# Tuning a minibinder against the ABM domain of human NECAB2

The target was the ABM domain of human N-terminal EF-hand calcium-binding protein 2 (NECAB2). The site was a surface made mostly of β-strands, with aromatic, aliphatic and polar side chains and a short stretch of loop.

Target sequence: QLVRQEMAVCPEQLSEFLDSLRQYLRGTTGVRNCFHITAVRLSDGFTFVIYEFWETEEAWKRHLQSPLCKAFRHVKVDTLSQPEALSRIL

Starting minibinder, 89 residues: SKLEKEAKEVEKKVKKYLKKYEKKLIMLQVFPWGDKIAVFIVLKKEGIDPKKITKDIIKLLGKKYRLIFVNLEELGDEVIYLFIFKLKN

Modelled complex:
Amino acid sequence: QLVRQEMAVCPEQLSEFLDSLRQYLRGTTGVRNCFHITAVRLSDGFTFVIYEFWETEEAWKRHLQSPLCKAFRHVKVDTLSQPEALSRIL
Amino acid sequence: SKLEKEAKEVEKKVKKYLKKYEKKLIMLQVFPWGDKIAVFIVLKKEGIDPKKITKDIIKLLGKKYRLIFVNLEELGDEVIYLFIFKLKN
Repeated sequence: QLVRQEMAVCPEQLSEFLDSLRQYLRGTTGVRNCFHITAVRLSDGFTFVIYEFWETEEAWKRHLQSPLCKAFRHVKVDTLSQPEALSRIL
Repeated sequence: SKLEKEAKEVEKKVKKYLKKYEKKLIMLQVFPWGDKIAVFIVLKKEGIDPKKITKDIIKLLGKKYRLIFVNLEELGDEVIYLFIFKLKN
């Protein structure tokens, strides 16, 4: 299961977002059923895209309920300028 | 593992091809994903032809690997490529 998340961050809240993103990436890298995770910060400095490579859809759905994912989601609500764009590919 | 060795071989080929884009290359990651190999590339968009690069990568790897999926995204000043390949046979 390939998951893509696109996030536009409010400039004044970038530092809070980056702290949470670093924690999310570090924590998710340790998850057994996540084969790979990578984040791209676009040149505008405020748009981020995350690609997640999960073993199965079930593993990804379980991850959505994890404290790690919940913590990042709470920060997204406070820091994004619009709802994130999420897509599941392949 | 065998797939990790294949991913390293793919990375070498793609990195060699990307030398001509060295100043525009932001990120290259090649890794196994299940029974497949993923190639993830981020380039600065200025001065490149994204569709040509797509075709070149497919041709570069097409003798040994079968293309499963390709995604090309032009986002702001960057182009993001994702290729998924599977070893033939």

All structures and binding outcomes here were computed predictions, and nothing was measured in an assay.

The binder met the site with four strands. On strand 1, Q29 hydrogen bonded to target H36 and T38, while F31 and W33 lay against target F53 and its neighbors. Strand 2 covered target V40, strand 3 reached target R4, I89 and L90, and strand 4 touched target Y51 and the loop at L42 and S43.

Mutations always refer to the binder. Each design was compared with the parent sequence, meaning the best so far, and its mutations were carried forward only if it was favored.

## K5R/F40I

K5R/F40I was favored by the calculation and became the parent sequence. On strand 2, F40 had rested on target T38, V40 and Y51, whereas the smaller isoleucine touched target F53. Binder M27, Q29 and A38 gained packing against target V40, T38 and F53, respectively, so removing the ring may have let the sheets settle together. Helix position 5 made no lasting contact as either residue, although the two mutations were not separated.

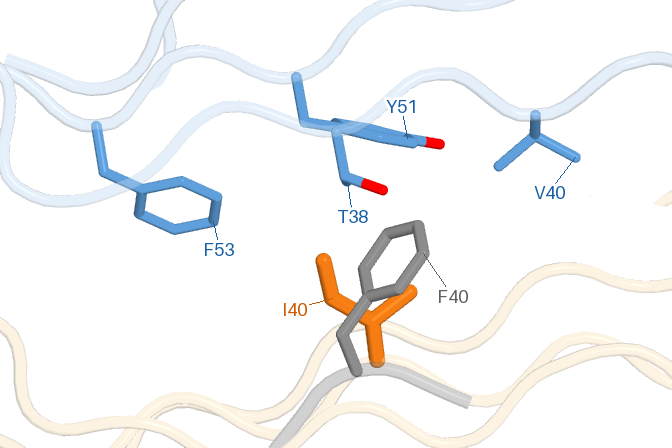
F40I beside target T38, V40, Y51 and F53, with the old side chain in gray, the new one in orange and target residues in blue. In every panel, a dashed line is a polar contact in that particular model; a bond that most other predictions lack is treated as absent in the text.

## W33Q/G34L/I40M

The calculation strongly disfavored W33Q/G34L/I40M. W33 had spread over target Q1, L2, F35, F53 and L90 and hydrogen bonded to the backbone of target W54. Loop residue G34 had grazed target F35, and I40 had met target F53. The mutant could not be placed reliably. Losing the aromatic surface was a plausible cause, but so was replacing a flexible loop glycine.

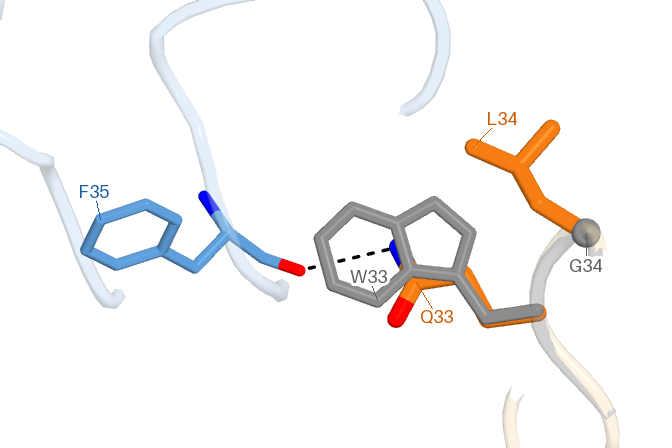
W33Q and G34L near target F35, with the old binder laid onto the new pose.

## I40F/V70S

I40F/V70S came out about level with the parent sequence. The restored phenylalanine returned to target T38, V40 and Y51, and the packing gained by binder M27, Q29 and A38 disappeared. Position 70, on strand 3, had no steady contact either way. Both packing arrangements therefore seemed workable, which cautions against crediting the earlier gain to F40I alone.

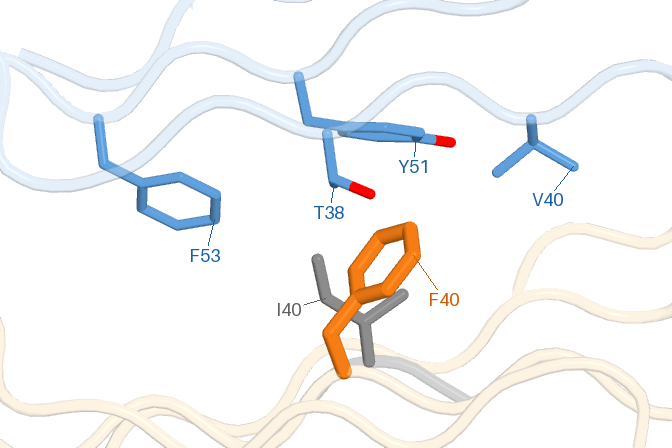
I40F with target T38, V40, Y51 and F53.

## F31S/A38Y

F31S/A38Y was heavily disfavored, and no dependable binding pose emerged. In the parent sequence, F31 lay against target H36 and F53, and A38 on strand 2 also touched that F53. Serine would remove most of this nonpolar cover, while tyrosine might crowd a space that had suited alanine.

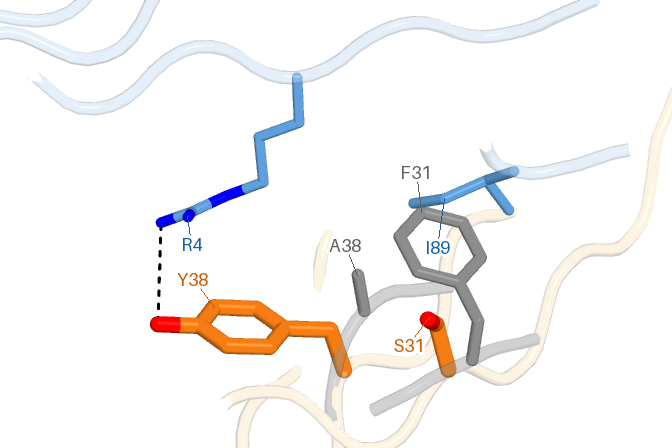
F31S and A38Y with target R4 and I89, the old binder superimposed on the new pose.

## W33F/E78I

The calculation was essentially indifferent to W33F/E78I. Phenylalanine held on to target F35 and F53 but gave up tryptophan's wider reach and backbone hydrogen bond. On strand 4, isoleucine kept contact with target L42 and lost the glutamate's hydrogen bonds to target S43. Those polar contacts looked dispensable, though new packing of binder L82 on target L2 may have compensated.

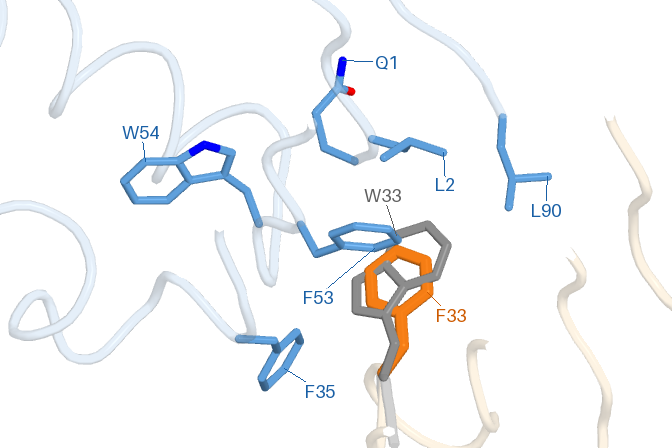
W33F among target Q1, L2, F35, F53, W54 and L90.

## F31T/W33F

F31T/W33F was disfavored by a wide margin. T31 still touched target H36 and F53, and F33 met target L2, F35, F53 and L90, but binder Q29 lost its hydrogen bonds to target H36 and T38. Since W33F had been tolerated in the previous design, suspicion fell on F31T. A small β-branched side chain can reach the same partners as a ring while covering them less well.

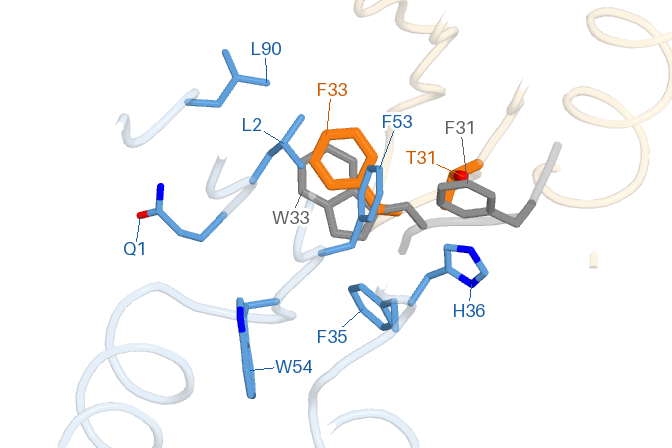
F31T and W33F with target residues including F35, H36 and F53.

## F31H/I80Y

The calculation sharply disfavored F31H/I80Y. The parent's F31 had covered target H36 and F53, and I80 on strand 4 had leaned on target Y51. Histidine added polarity at one spot and tyrosine added bulk at the other, but the pose was too uncertain to show which mattered.

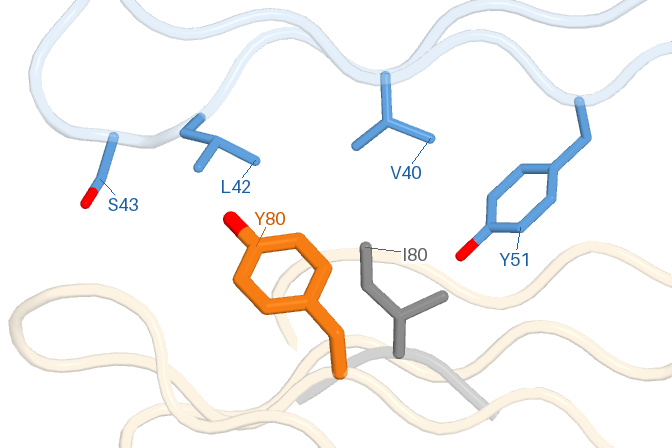
I80Y with target V40, L42, S43 and Y51.

## V42E/E78Y

V42E/E78Y was strongly disfavored. On strand 2, V42 had made a nonpolar contact with target V40, which glutamate only brushed. Y78 stayed on target L42 without the old hydrogen bonds to target S43. Those bonds had been lost at no evident cost in W33F/E78I, so a carboxylate beside a hydrophobic patch was the likelier problem, although tyrosine's bulk could have contributed.

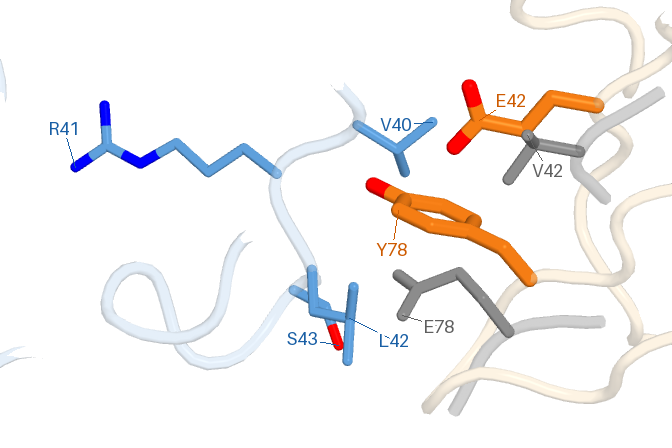
V42E and E78Y along target V40, R41, L42 and S43.

## Q29E/E78I

Q29E/E78I was neither favored nor disfavored to any real degree. Glutamate, nearly the same shape as glutamine, preserved the hydrogen bonds to target H36 and T38, and I78 again touched target L42 but not S43. At binder position 29, hydrogen bonding apparently mattered more than charge.

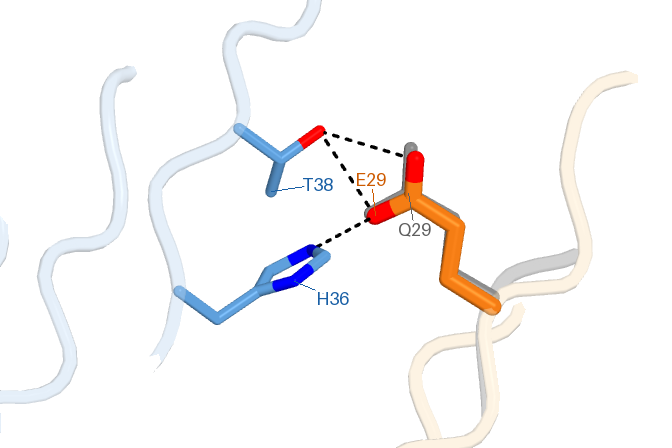
Q29E facing target H36 and T38.

## F31H/G34T

The calculation disfavored F31H/G34T. Histidine kept contact with target H36 and F53 and added a hydrogen bond to H36, while T34 reached target F35 and E55. However, binder Q29 lost its own bond to target H36, and W33 came away from target Q1 and L90. The new contacts seemingly did not repay the disturbance along strand 1.

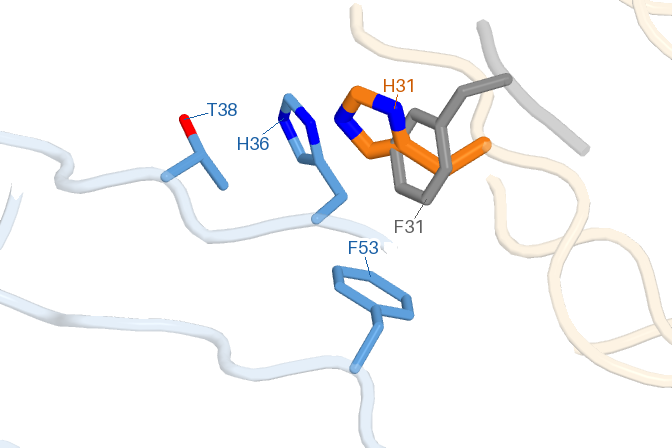
F31H next to target H36, T38 and F53.

## F69R/I80W

F69R/I80W was heavily disfavored by the calculation. On strand 3, F69 had covered target I89 and L90, and arginine retained only L90. W80 extended beyond target Y51 to V40, L42 and V49, yet hydrogen bonds from binder W33 to target W54 and from binder E78 to target S43 were lost. The large indole may have wedged the sheets apart, or the charge may have suited the aliphatic patch poorly.

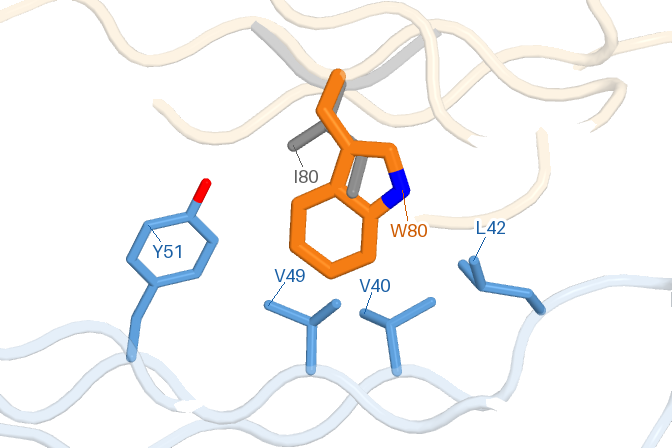
I80W with target V40, L42, V49 and Y51.

## I40S/V42F

The strand 2 pair I40S/V42F was also strongly disfavored. Serine lost the isoleucine's contact with target F53, while F42 remained on target V40. Binder M27 left that valine, and Q29 lost its hydrogen bond to target H36. Shrinking one side chain and enlarging its neighbor probably made the binding face uneven.

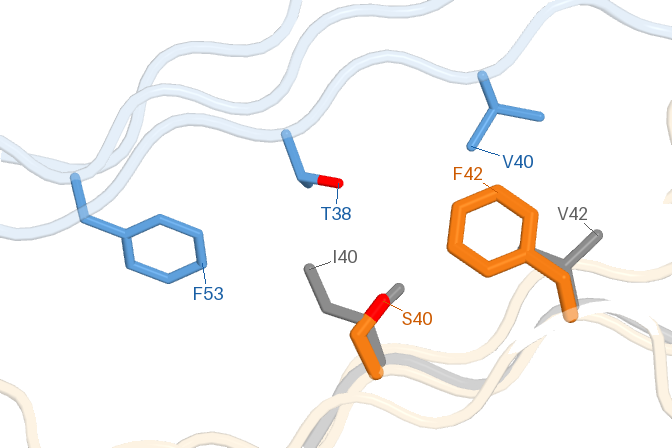
I40S and V42F opposite target T38, V40 and F53.

## M27Q/Q29H

The calculation disfavored M27Q/Q29H, both on strand 1. Q27 traded methionine's packing on target V40 for a hydrogen bond to the backbone of target A39. H29 lay against target H36 and T38 but bonded only to T38. A new hydrogen bond must pay for the water it displaces, and this one may not have offset the lost interactions.

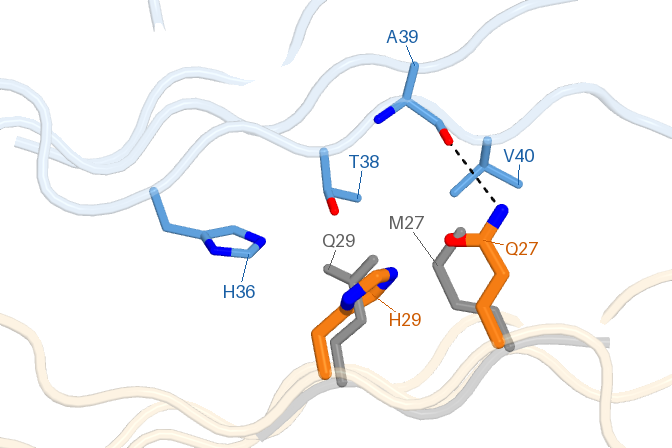
M27Q and Q29H with target H36, T38, A39 and V40.

## F31N/A38D/D77L

F31N/A38D/D77L was severely disfavored and gave no trustworthy pose. F31 and A38 had both touched target F53, so the mutations put an amide and a charge where nonpolar groups had met an aromatic ring. That seemed a likelier cause than the change at loop residue D77, which had only skimmed target S43.

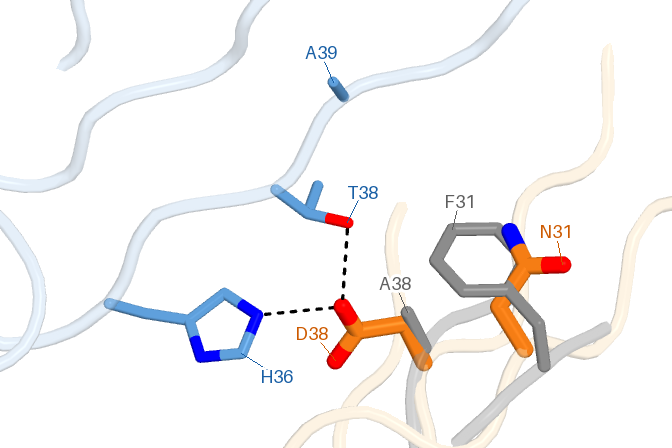
F31N and A38D with target H36, T38 and A39, the old binder overlaid on the new pose.

## F31I/E73F

The calculation disfavored F31I/E73F by a large margin. Isoleucine still met target H36 and F53, though binder Q29 lost its bond to that histidine. On strand 3, E73 had formed a salt bridge with target R4 and a hydrogen bond with target Y51, whereas phenylalanine merely lay against the arginine. Losing either these polar links or the flat ring at position 31 could have been responsible.

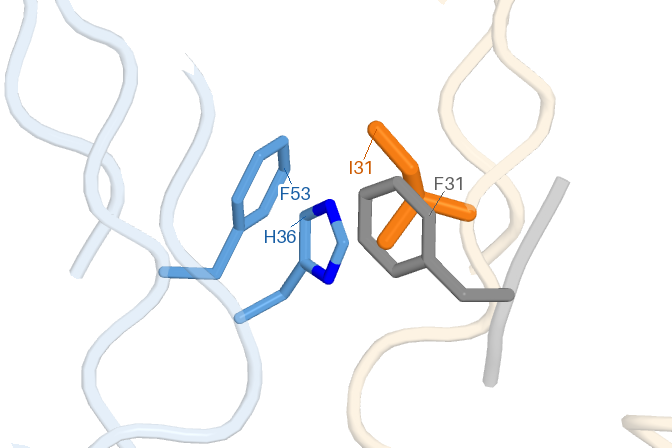
F31I against target H36 and F53.

## L75I/L82I

L75I/L82I was favored by the calculation, and both mutations joined the parent sequence. I75 on strand 3 kept the leucine's contact with target L42. On strand 4, L82 had touched target F53, and isoleucine reached target L2 and Y51 as well, while binder A38 and E78 gave up some contact. Broader packing may have helped, as may the preference of β-branched residues for strands.

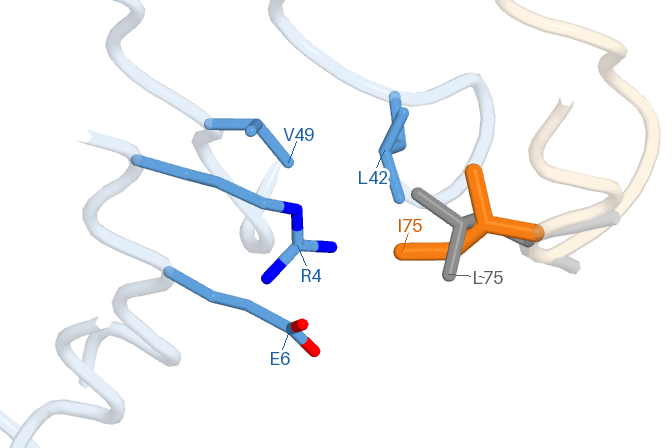
L75I with target R4, E6, L42 and V49.

## W33F/N71Y/E78V

The calculation slightly favored W33F/N71Y/E78V, which became the parent sequence. On strand 3, N71 had hardly reached target I89, and tyrosine packed against it. F33 kept only target F35 and F53, and V78 lost the backbone hydrogen bond to target S43 and just grazed L42. Because the similar W33F/E78I had been neutral, Y71 was a plausible source of the small gain, though it was never tested alone.

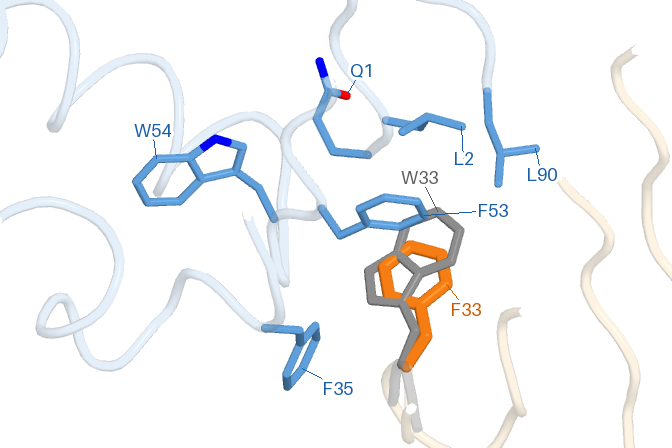
W33F with target Q1, L2, F35, F53, W54 and L90.

## F31Q/F33Y

F31Q/F33Y was disfavored relative to the new parent sequence. Glutamine stayed on target H36 but lost target F53. Y33 kept the phenylalanine's contacts and added a hydrogen bond to the backbone of target Q1. Reduced nonpolar cover from position 31 was the simpler explanation, consistent with the earlier replacements there.

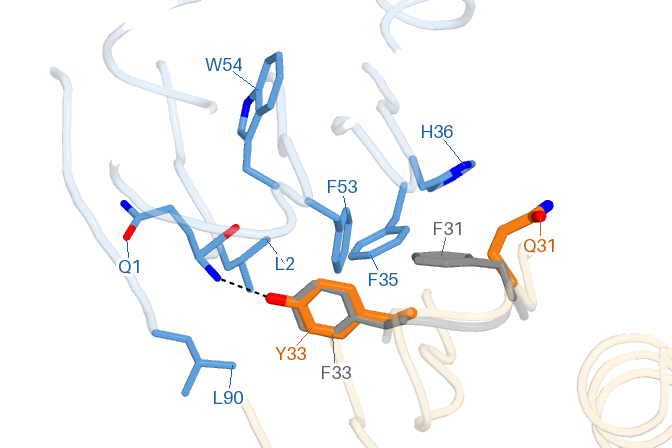
F31Q and F33Y with target residues including Q1, F35, H36 and F53.

## M27S/F69Y

M27S/F69Y was slightly disfavored by the calculation. The short serine lost methionine's contact with target V40. Y69 preserved the packing on target I89 and L90 and added a hydrogen bond to the I89 backbone. As in the design containing M27Q, lost nonpolar contact may have outweighed a polar gain.

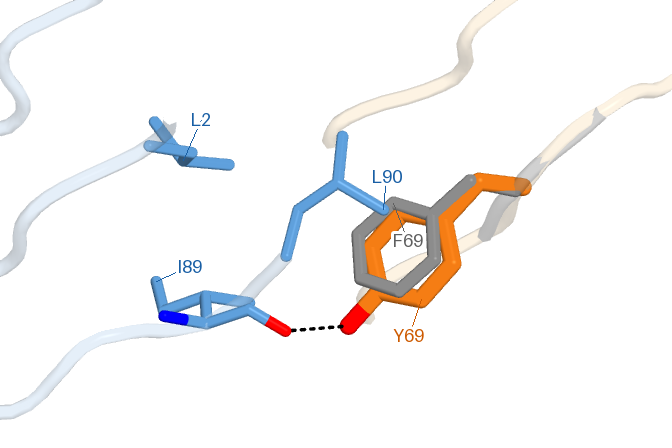
F69Y beside target L2, I89 and L90.

## The resulting design

The best design overall was K5R/W33F/F40I/N71Y/L75I/E78V/L82I. The calculation strongly favored it over the starting sequence, and its interface was predicted with confidence.

Final sequence: SKLEREAKEVEKKVKKYLKKYEKKLIMLQVFPFGDKIAVIIVLKKEGIDPKKITKDIIKLLGKKYRLIFVYLEEIGDVVIYIFIFKLKN

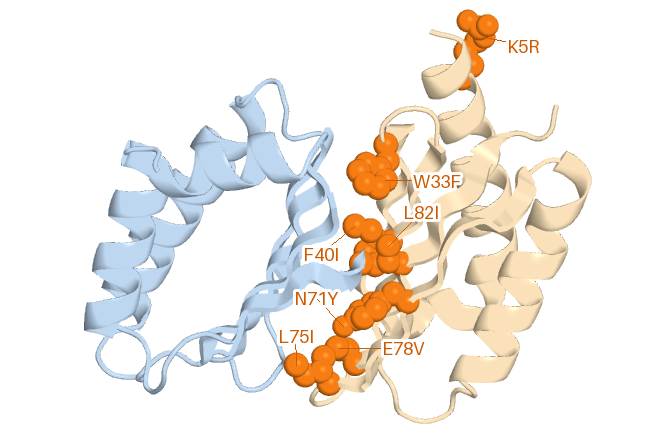
The final complex, with the target in pale blue, the binder in pale orange and side chains that differ from the start as orange spheres.

## What this target wants from a binder

The predictions favored aromatic cover of target F35, H36 and F53 from binder positions 31 and 33. Every design that replaced F31 was disfavored, although each also carried another mutation. Position 33 accepted tryptophan or phenylalanine.

Across target V40, L42, Y51 and F53, the favored face was nonpolar and moderate in size, made of binder M27, I40, V42, I75, I80 and I82, with phenylalanine also tolerated at position 40. Rings at binder positions 69 and 71 suited the patch at target I89 and L90.

The polar contacts that persisted came from binder position 29, as glutamine or glutamate, to target H36 and T38, and from binder E73 to target R4 and Y51. Hydrogen bonds from position 78 to the target loop appeared optional.

The predictions argued against designs that put charged or small polar residues on the hydrophobic face, or large rings at binder positions 38, 42 and 80. Extra contacts were generally not favored when they came at the expense of the existing fit.